Researcher: A glutamate on a helix near the C-terminus sits in the middle of this site. The target is an acyl-CoA thioester hydrolase from Crossiella, and the binder is an antibody Fv.

Target sequence: MPVYITQVRPRWADMDVFHHVNHAAVVTLLEEARAGLLFVQAARLGFAELSNGLVLSRLEVDYKGQLRYTGGEVYAEVSIENLRHASFVVRHTLHTGANAEDPVAVTARTTLVPFDVSAQRPRRLSGAEREFLAGYQVGESVG

Starting design: VH: QITLKESGPTLVKPTQTLTLTCTVSGFSLTSYGVHWIRQPPGKALEWLGVIYMDGQTRYNAAFMSRLTITKDNSKNQVVLTMNNMDPVDTATYYCARLGSDGVGFLYWGQGTLVTVSS VL: DIQMTQSPSSLSASVGDRVTITCKASQDIEDELAWYQQKPGKAPKLLIYDATSRFTGVPDRFSGSGYGTDFTFTISSLQPEDIATYFCQQDDPRPLTFGQGTKLEIK

Computed backbone of the complex, before any changes:
Amino acid sequence: MPVYITQVRPRWADMDVFHHVNHAAVVTLLEEARAGLLFVQAARLGFAELSNGLVLSRLEVDYKGQLRYTGGEVYAEVSIENLRHASFVVRHTLHTGANAEDPVAVTARTTLVPFDVSAQRPRRLSGAEREFLAGYQVGESVG
Amino acid sequence: QITLKESGPTLVKPTQTLTLTCTVSGFSLTSYGVHWIRQPPGKALEWLGVIYMDGQTRYNAAFMSRLTITKDNSKNQVVLTMNNMDPVDTATYYCARLGSDGVGFLYWGQGTLVTVSS
Amino acid sequence: DIQMTQSPSSLSASVGDRVTITCKASQDIEDELAWYQQKPGKAPKLLIYDATSRFTGVPDRFSGSGYGTDFTFTISSLQPEDIATYFCQQDDPRPLTFGQGTKLEIK
């Protein structure tokens, strides 16, 4: 399964009064998870081009369980769906704890559009960017 | 100048393992994936698989049980290994790379004909 | 797997004729389709990408159209050097698949 595995850390300030990670703070953790793939992993391979700008056009989040603050990290998976020349979908899974065996707490999908900041308009993915993202694409496209 | 070149045996006996090497120039294997595509004589092209810049592979399910693609980034080489060759595997084998704008397979090797026969 | 069905399988036309080749995808592929020219003994040459975009240096007589499942490749005025086999290819998802080809001959 071509997934990017990472860890994200809830913060004490992210808790609500019920000792669960606030639903809005979950969105920040999702961003941290996908930034690990799109910026950090890409930079390690010499691709800084994705950091030139990505616009989020759609966010869908399914809260399946509760995230709690434990002072530790939570296990996350990130993959790519529906890869097009000028857009792609990032699929996220956050678990309740640091291990892959911990129950899934959150699933999410974000639609991202590459953006040319200097031209102030959407741009197409380069061949290198498409090949990089394709390495993490799950087998099913949304059509 | 971007180039790809296939090398390896042109004759293989049934049941033997085929090993082909794609040597690339003008780009880094850490920046682009390299695909293997074959064409049986007089037939359509068949996509075999790819090795991406980070070393992940994807294979056509029809060949997955006997196909392995590996690479050595420092040698600019991508290696195709296909086990248990059969006469139906006789084809011209190409390595190819996508264009820099994601515009399809812009760069192809010259191809190498591999004949599988007794 | 997405099946690409090309028609016709062969075609004979005169210099100056308009030539049209079609390609149908078994599923919606939006504009993720390329057209290639292949001459005997040679690797394919990219002509059209993203269904409608002509690659740099490709003569204006070559064009593509379509979206979704039905795609058309056109040579507006056939030239002698256009004798070749033409293929469509869907660009994603994996496995990448090709049409069976159209062999074009000059009368």
């Amino acid at each position: 399964m071509p997934v990017y595995i990472t860890q994200v850390r809830p913060r004490w300030a992210d808790m609500d009064v019920f000792h669960h990670v606030n639903h809005a703070a979950v969105v920040t953790l999702l961003e941290e998870a996908r930034a690990g793939l799109l910026f950090v992993q890409a930079a390690r391979l010499g691709f800084a081009e994705l950091s030139n700008g990505l616009v989020l056009s759609r966010l869908e989040v399914d809260y399946k369980g509760q995230l709690r603050y434990t002072g530790g990290e939570v296990y996350a998976e990130v993959s790519i769906e529906n890869l097009r020349h000028a857009s792609f979908v990032v699929r996220h899974t956050l678990h309740t704890g640091a291990n892959a065996e911990d129950p899934v707490a959150v699933t999410a999908r974000t639609t991202l559009v590459p953006f040319d900041v200097s031209a102030q308009r959407p741009r197409r993915l380069s061949g290198a960017e498409r090949e990089f993202l394709a390495g993490y694409q799950v087998g099913e496209s949304v059509g | 100048q971007i180039t790809l070149k296939e090398s390896g045996p042109t004759l293989v006996k049934p049941t033997q393992t085929l090993t082909l090497t794609c040597t690339v120039s003008g780009f880094s294997l850490t920046s682009y994936g390299v695909h293997w595509i074959r064409q049986p004589p007089g037939k359509a092209l068949e996509w075999l698989g790819v090795i991406y810049m980070d070393g992940q592979t994807r294979y056509n399910a029809a060949f997955m049980s006997r196909l392995t693609i590996t690479k050595d980034n420092s040698k600019n080489q991508v290696v195709l290994t296909m086990n248990n060759m059969d006469p139906v595997d006789t084809a011209t084998y190409y390595c190819a790379r996508l264009g820099s704008d994601g515009v399809g397979f812009l760069y192809w090797g010259q191809g190498t004909l591999v004949t599988v026969s007794s | 797997d997405i099946q690409m069905t090309q028609s016709p399988s062969s075609l004979s036309a005169s210099v100056g004729d308009r030539v049209t080749i079609t390609c149908k995808a078994s599923q919606d592929i939006e504009d993720e389709l390329a057209w290639y020219q292949q001459k005997p003994g040679k690797a394919p040459k990219l002509l059209i990408y993203d269904a409608t975009s002509r690659f740099t240096g490709v003569p204006d007589r070559f064009s593509g159209s379509g979206y979704g499942t039905d795609f058309t490749f056109t040579i507006s005025s056939l030239q002698p050097e256009d004798i070749a086999t033409y293929f469509c290819q869907q660009d994603d998802p994996r496995p990448l698949t090709f049409g069976q080809g159209t062999k074009l001959e000059i009368k």

Modeller: That glutamate is E131. Binder residues carry HC or LC for heavy or light chain, numbered sequentially along each, and unprefixed residues are the target's. Every effect comes from comparing predicted interfaces, so structures and outcomes alike are computed rather than measured.

At the start, E131 hydrogen-bonds to HC H35 and the backbone of HC G33, with HC Y52, HC M53 and HC L98 packed around it. Acidic light-chain residues meet the target's R84, H85, R124 and R130.

Researcher: HC M53, in CDR-H2, rests against L45, F47, E131 and F132. Is binding preserved in the HC M53N mutant?

Modeller: No, it's predicted to be reduced, so the starting design remains the parent. The mutant has no reliable placement on the target. Asparagine is probably too short and polar for this largely hydrophobic patch.

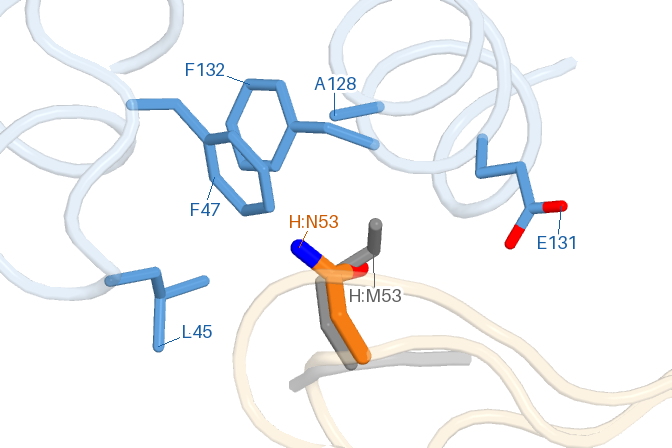
HC M53N, with the old side chain gray, the new one orange, and target L45, F47, A128, E131 and F132 blue. Throughout, dashed lines are the polar contacts of just the one model drawn; the text follows the consensus of the predictions, so the two can differ.

Researcher: HC S100, in CDR-H3, shares a backbone-to-backbone hydrogen bond with G127. Does HC S100A make a better or a worse binder?

Modeller: A better one, by prediction, and it becomes the parent. The alanine only grazes S126, G127 and A128, while HC R58 gains a hydrogen bond to the A134 backbone. The interface may settle differently, but the local contacts don't explain the gain.

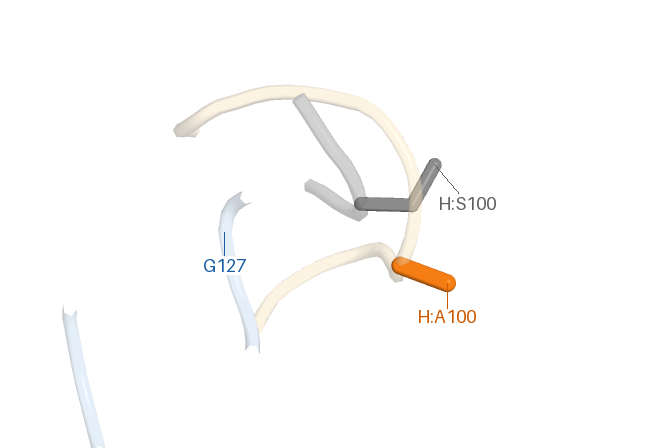
HC S100A beside target G127.

Researcher: HC V103, further along CDR-H3, has no consistent target contact in this parent. Does HC V103P leave binding intact?

Modeller: No, it impairs predicted binding, and valine stays. No dependable complex emerges. Proline restricts the backbone and removes its amide hydrogen, which may distort the loop.

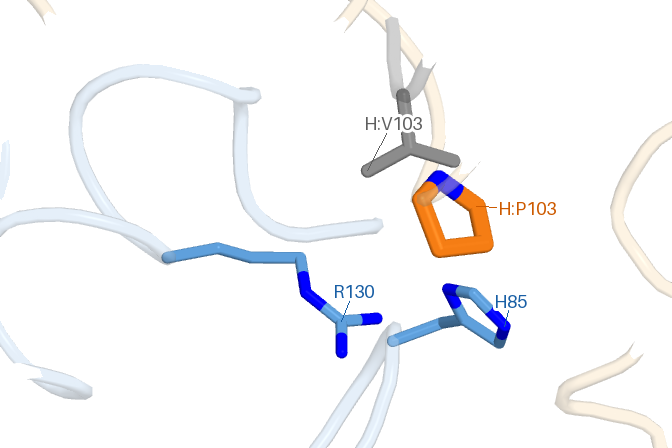
HC V103P with target H85 and R130.

Researcher: HC D54, in CDR-H2, lies against Y136 and hydrogen-bonds to it. Assume HC D54L is introduced. Is binding predicted to drop?

Modeller: No, it's predicted to rise, and the mutation is carried forward. Leucine gives up the hydrogen bond but contacts both L45 and Y136, and LC D92 gains a salt bridge with R84. Better coverage of those two hydrophobic side chains plausibly outweighs the lost bond.

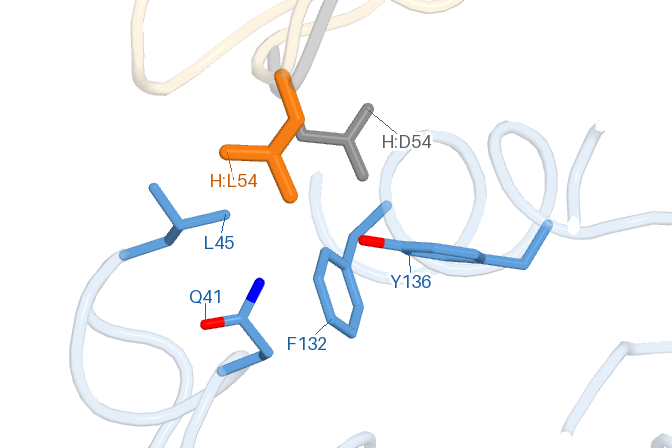
HC D54L among target Q41, L45, F132 and Y136.

Researcher: HC G99, in CDR-H3, just brushes G127. Any binding penalty from HC G99T?

Modeller: Yes, a large predicted penalty, so glycine stays. The mutant cannot be placed with confidence. The loop may need a backbone shape or a tight fit that a branched side chain prevents.

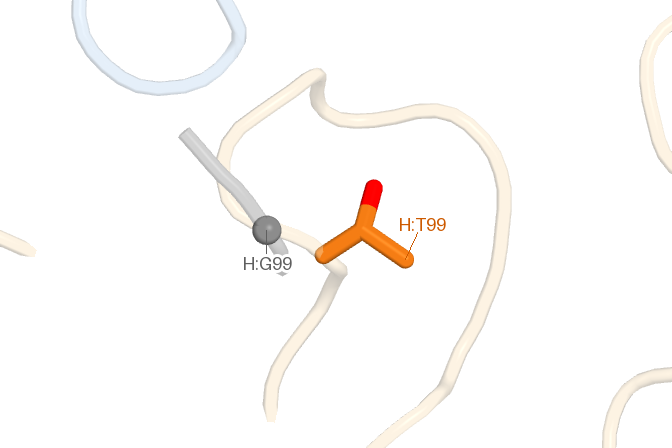
HC G99T, with no target residue near enough to be drawn.

Researcher: HC M53 now sits against F47, E131 and F132. How would binding shift if the parent took on HC M53Y?

Modeller: It would be expected to weaken greatly, and the parent is unchanged. There is no trustworthy arrangement to inspect, but a rigid ring may be too bulky here. Together with the asparagine result, this suggests the patch suits a flexible, nonpolar chain.

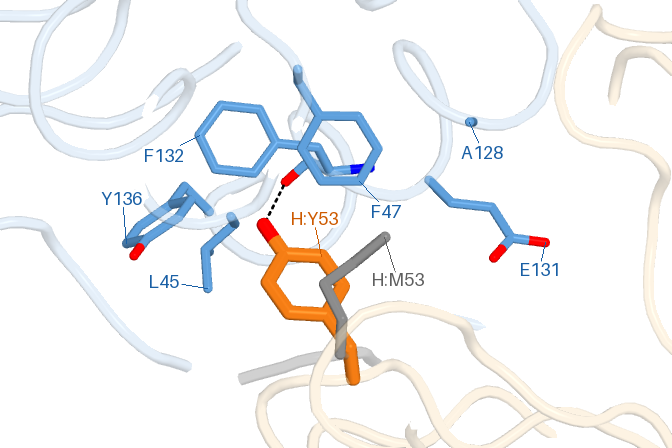
HC M53Y with target L45, F47, A128, E131, F132 and Y136.

Researcher: HC L98, in CDR-H3, contacts E131. LC E32, in CDR-L1, forms a salt bridge with R130 and lies against H85, hydrogen-bonding to its side chain and backbone. Is binding preserved with HC L98Q and LC E32S together?

Modeller: No, it's predicted to be reduced, and neither is kept. The glutamine still contacts E131, but the serine retains only a hydrogen bond to H85, and LC D50 loses its own bond to H85. Thinner contact around H85 and R130 may be responsible, though the two mutations cannot be judged separately.

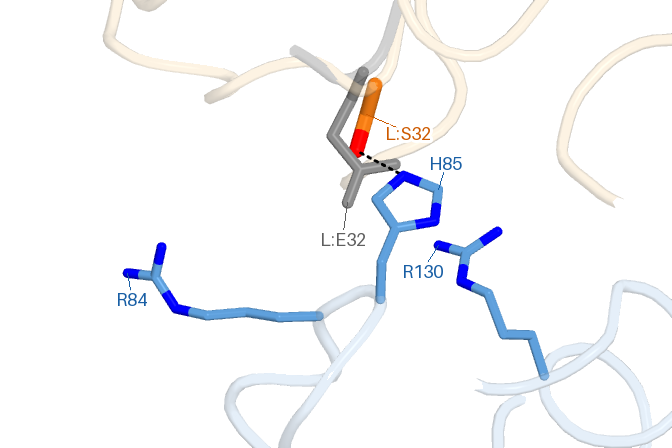
LC E32S with target R84, H85 and R130.

Researcher: HC G102, in CDR-H3, makes glancing contact with G127. Does HC G102L give a better or a worse binder?

Modeller: A better binder in the prediction, and the new parent. Leucine also only skims G127, but HC L98 now presses against that residue. The benefit may be indirect, with the replacement of glycine steadying the loop.

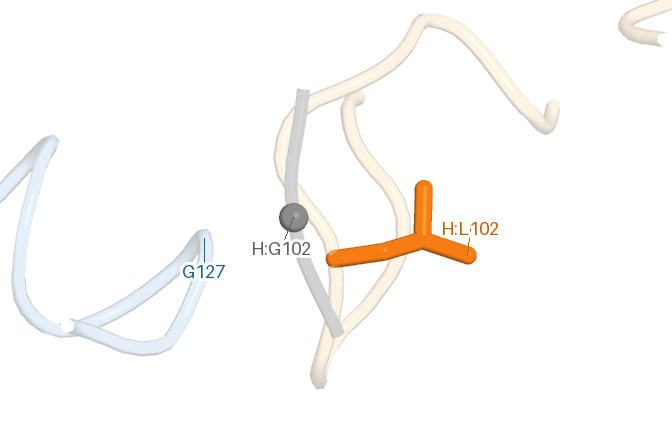
HC G102L beside target G127.

Researcher: HC G33, in CDR-H1, hydrogen-bonds to E131 through its backbone. Does HC G33K leave binding intact?

Modeller: No, it severely impairs predicted binding and is dropped. The binder's position becomes uncertain. A positive charge near glutamate looks attractive, but there is probably no room for lysine where the backbone approaches so closely.

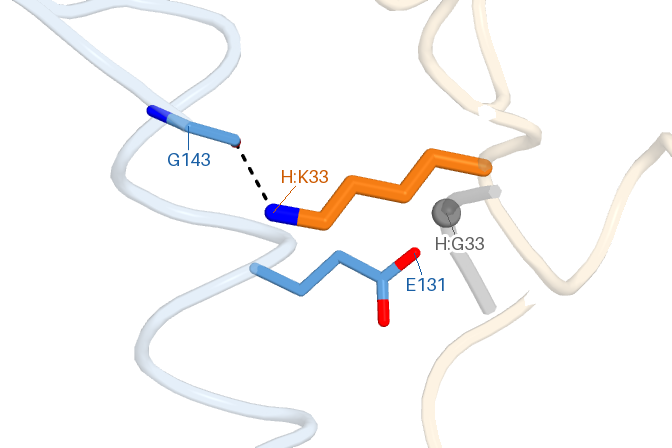
HC G33K with target E131 and G143.

Researcher: HC R58, in CDR-H2, touches P2 and hydrogen-bonds to the backbones of A134, G135 and Q137. Assume HC R58F is introduced. Is binding predicted to drop?

Modeller: No, it's predicted to stay level, and the parent keeps arginine. Phenylalanine loses those bonds and leans on P2 and G135. Elsewhere, LC D31 gains a hydrogen bond to H85, LC R94 gains one to the A134 backbone, and LC P93 meets E140. These additions may offset the losses.

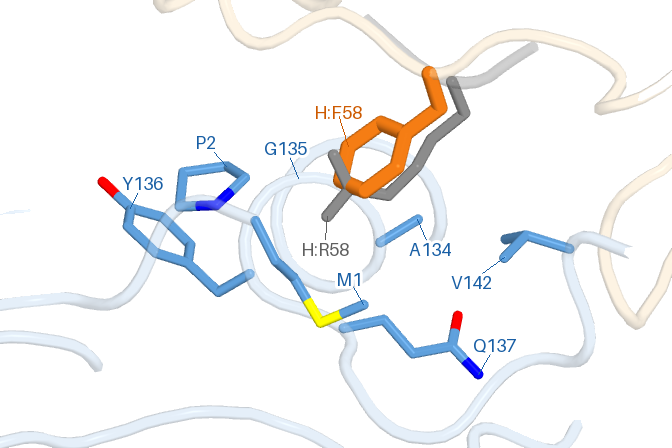
HC R58F with target P2, A134, G135, Q137 and their neighbours.

Researcher: HC L54 contacts L45 and Y136, while HC L102 grazes G127. Any binding penalty from combining HC L54E and HC L102V?

Modeller: None; it's a predicted bonus, and both enter the parent. Glutamate keeps the packing against L45 and Y136 and adds hydrogen bonds to Q41 and Y136, while valine still grazes G127. New backbone-to-backbone bonds join HC A100 to A128 and HC D101 to G127, although LC E32 loses its salt bridge with R130. Glutamate plausibly offers both a carbon stem for packing and a polar tip, but neither mutation can take the credit alone.

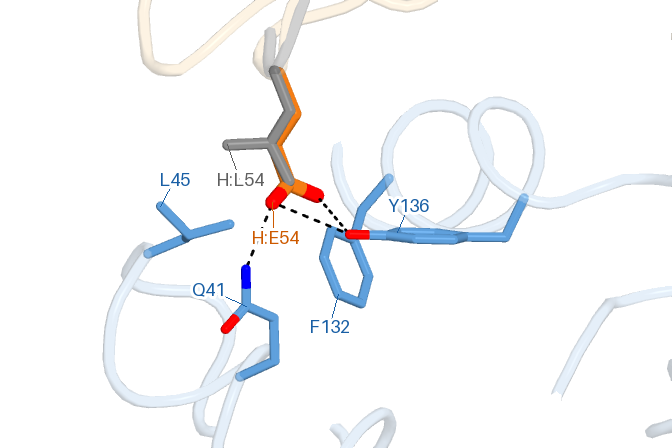
HC L54E among target Q41, L45, F132 and Y136.

Researcher: HC Y59, in CDR-H2, lightly touches S141 and G143 in the target's tail. How would binding shift with HC Y59H?

Modeller: It would probably not shift, according to the prediction, so tyrosine stays. Histidine makes no lasting target contact, which suggests those light touches contribute little.

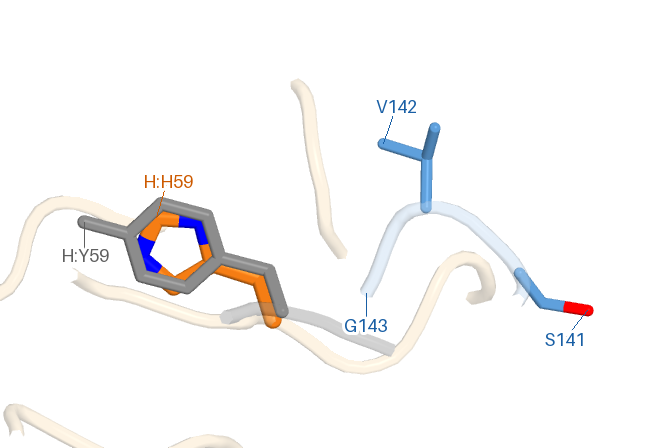
HC Y59H with target S141, V142 and G143.

Researcher: HC A100 bonds backbone to backbone with G127 and A128. Is binding preserved in the HC A100K mutant?

Modeller: Yes, predicted binding is essentially preserved, and the parent retains alanine. Lysine makes the same hydrogen bonds. They run through the main chain, so the longer side chain apparently adds nothing.

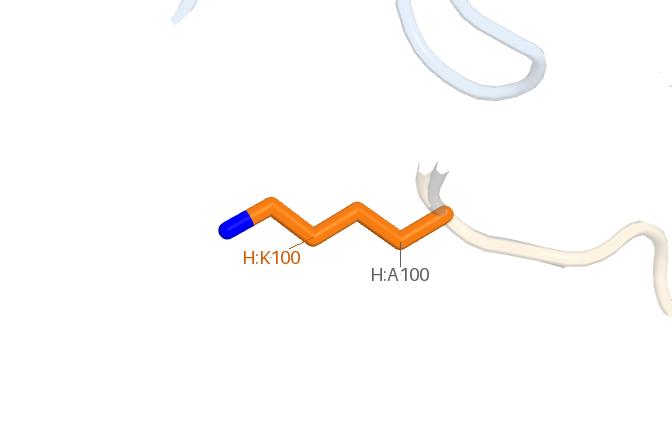
HC A100K, with no target residue near enough to be drawn.

Researcher: LC P95, in CDR-L3, has no persistent contact with the target. Does LC P95Q make a better or a worse binder?

Modeller: A better one, as modelled, and it becomes the parent. Glutamine itself only brushes S141. However, LC D91 gains a salt bridge with R130, LC P93 settles against R130, and HC E54 reaches F132. Removing proline may let CDR-L3 fit more closely around that arginine.

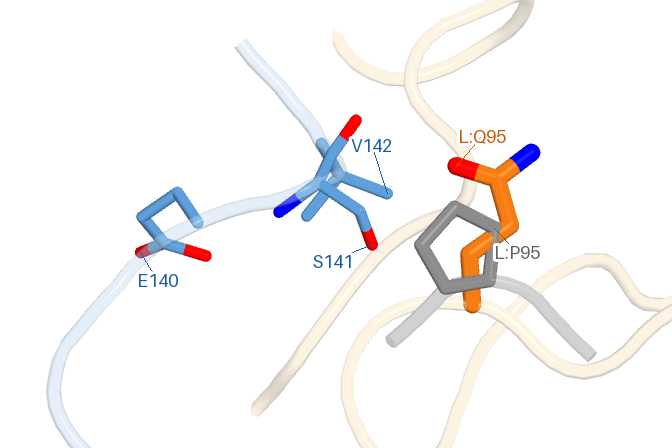
LC P95Q with target E140, S141 and V142.

Researcher: HC G33 still has its backbone hydrogen bond to E131. Does HC G33R leave binding intact?

Modeller: No, predicted binding is badly impaired, and glycine remains. No convincing bound arrangement appears. As with lysine, crowding beside E131 probably outweighs any charge attraction.

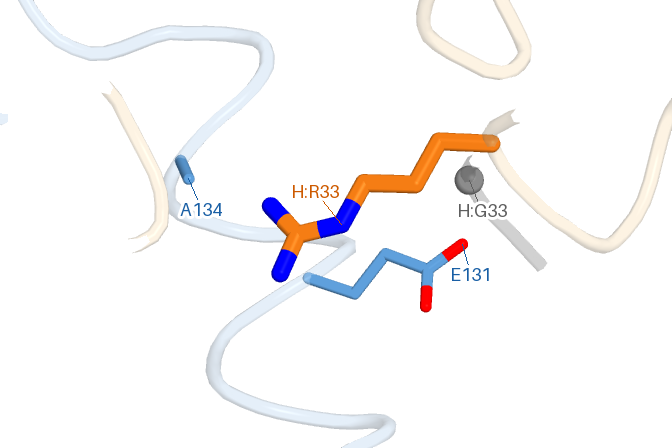
HC G33R with target E131 and A134.

Researcher: HC E54 hydrogen-bonds to Q41 and Y136 and nestles against L45, F132 and Y136. Assume HC E54W is introduced. Is binding predicted to drop?

Modeller: Yes, it's predicted to drop, so glutamate stays. Tryptophan contacts the same hydrophobic residues but loses the hydrogen bonds. Its extra bulk seems not to make up for them.

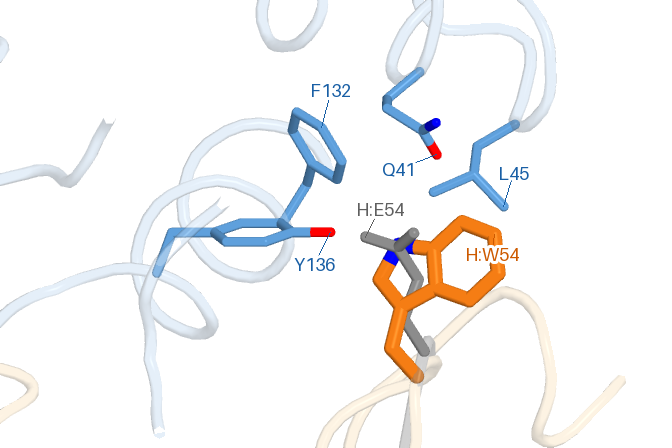
HC E54W among target Q41, L45, F132 and Y136.

Researcher: Which design comes out best overall?

Modeller: The one carrying HC D54E, HC S100A, HC G102V and LC P95Q relative to the start. It is predicted to bind far better than the starting design, and its interface is modelled with confidence.

Final design: VH: QITLKESGPTLVKPTQTLTLTCTVSGFSLTSYGVHWIRQPPGKALEWLGVIYMEGQTRYNAAFMSRLTITKDNSKNQVVLTMNNMDPVDTATYYCARLGADVVGFLYWGQGTLVTVSS VL: DIQMTQSPSSLSASVGDRVTITCKASQDIEDELAWYQQKPGKAPKLLIYDATSRFTGVPDRFSGSGYGTDFTFTISSLQPEDIATYFCQQDDPRQLTFGQGTKLEIK

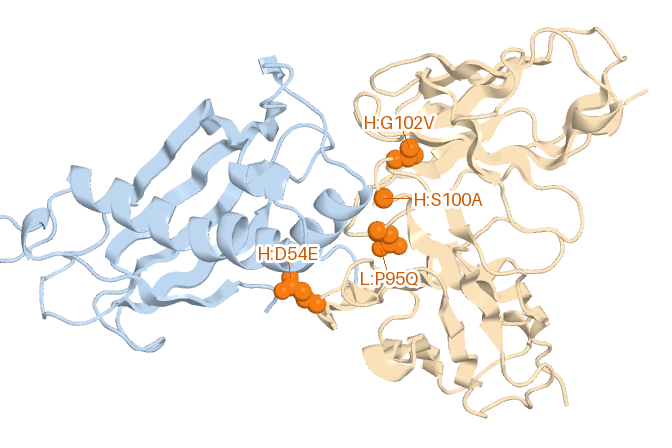
The whole final complex, with the target pale blue, the binder pale orange, and side chains that differ from the start as orange spheres.

Researcher: What does this target want from a binder?

Modeller: The predictions favor a close fit around E131, with glycine at HC 33, a hydrogen bond from HC H35, and packing from HC Y52 and HC L98. Against F47 and F132, they prefer flexible, nonpolar methionine at HC 53. At HC 54 they favor a side chain that covers L45 and Y136 while hydrogen-bonding to Q41 and Y136, as glutamate does, though its advantage over leucine is seen only alongside HC L102V.

CDR-H3 holds G127 and A128 largely through its backbone. It fares best with glycine at HC 99, alanine or lysine at HC 100, an aliphatic residue at HC 102 and valine at HC 103. In the favored light chain, acidic LC E30, LC D31, LC E32, LC D50 and LC D91 face R84, H85, R124 and R130, and glutamine replaces proline at LC 95. HC 58 tolerates phenylalanine and HC 59 histidine, without gain.

The predictions argue most strongly against long basic side chains at HC 33, threonine at HC 99 and tyrosine at HC 53. They also disfavor asparagine at HC 53, tryptophan at HC 54, proline at HC 103, and the pairing of HC L98Q with LC E32S.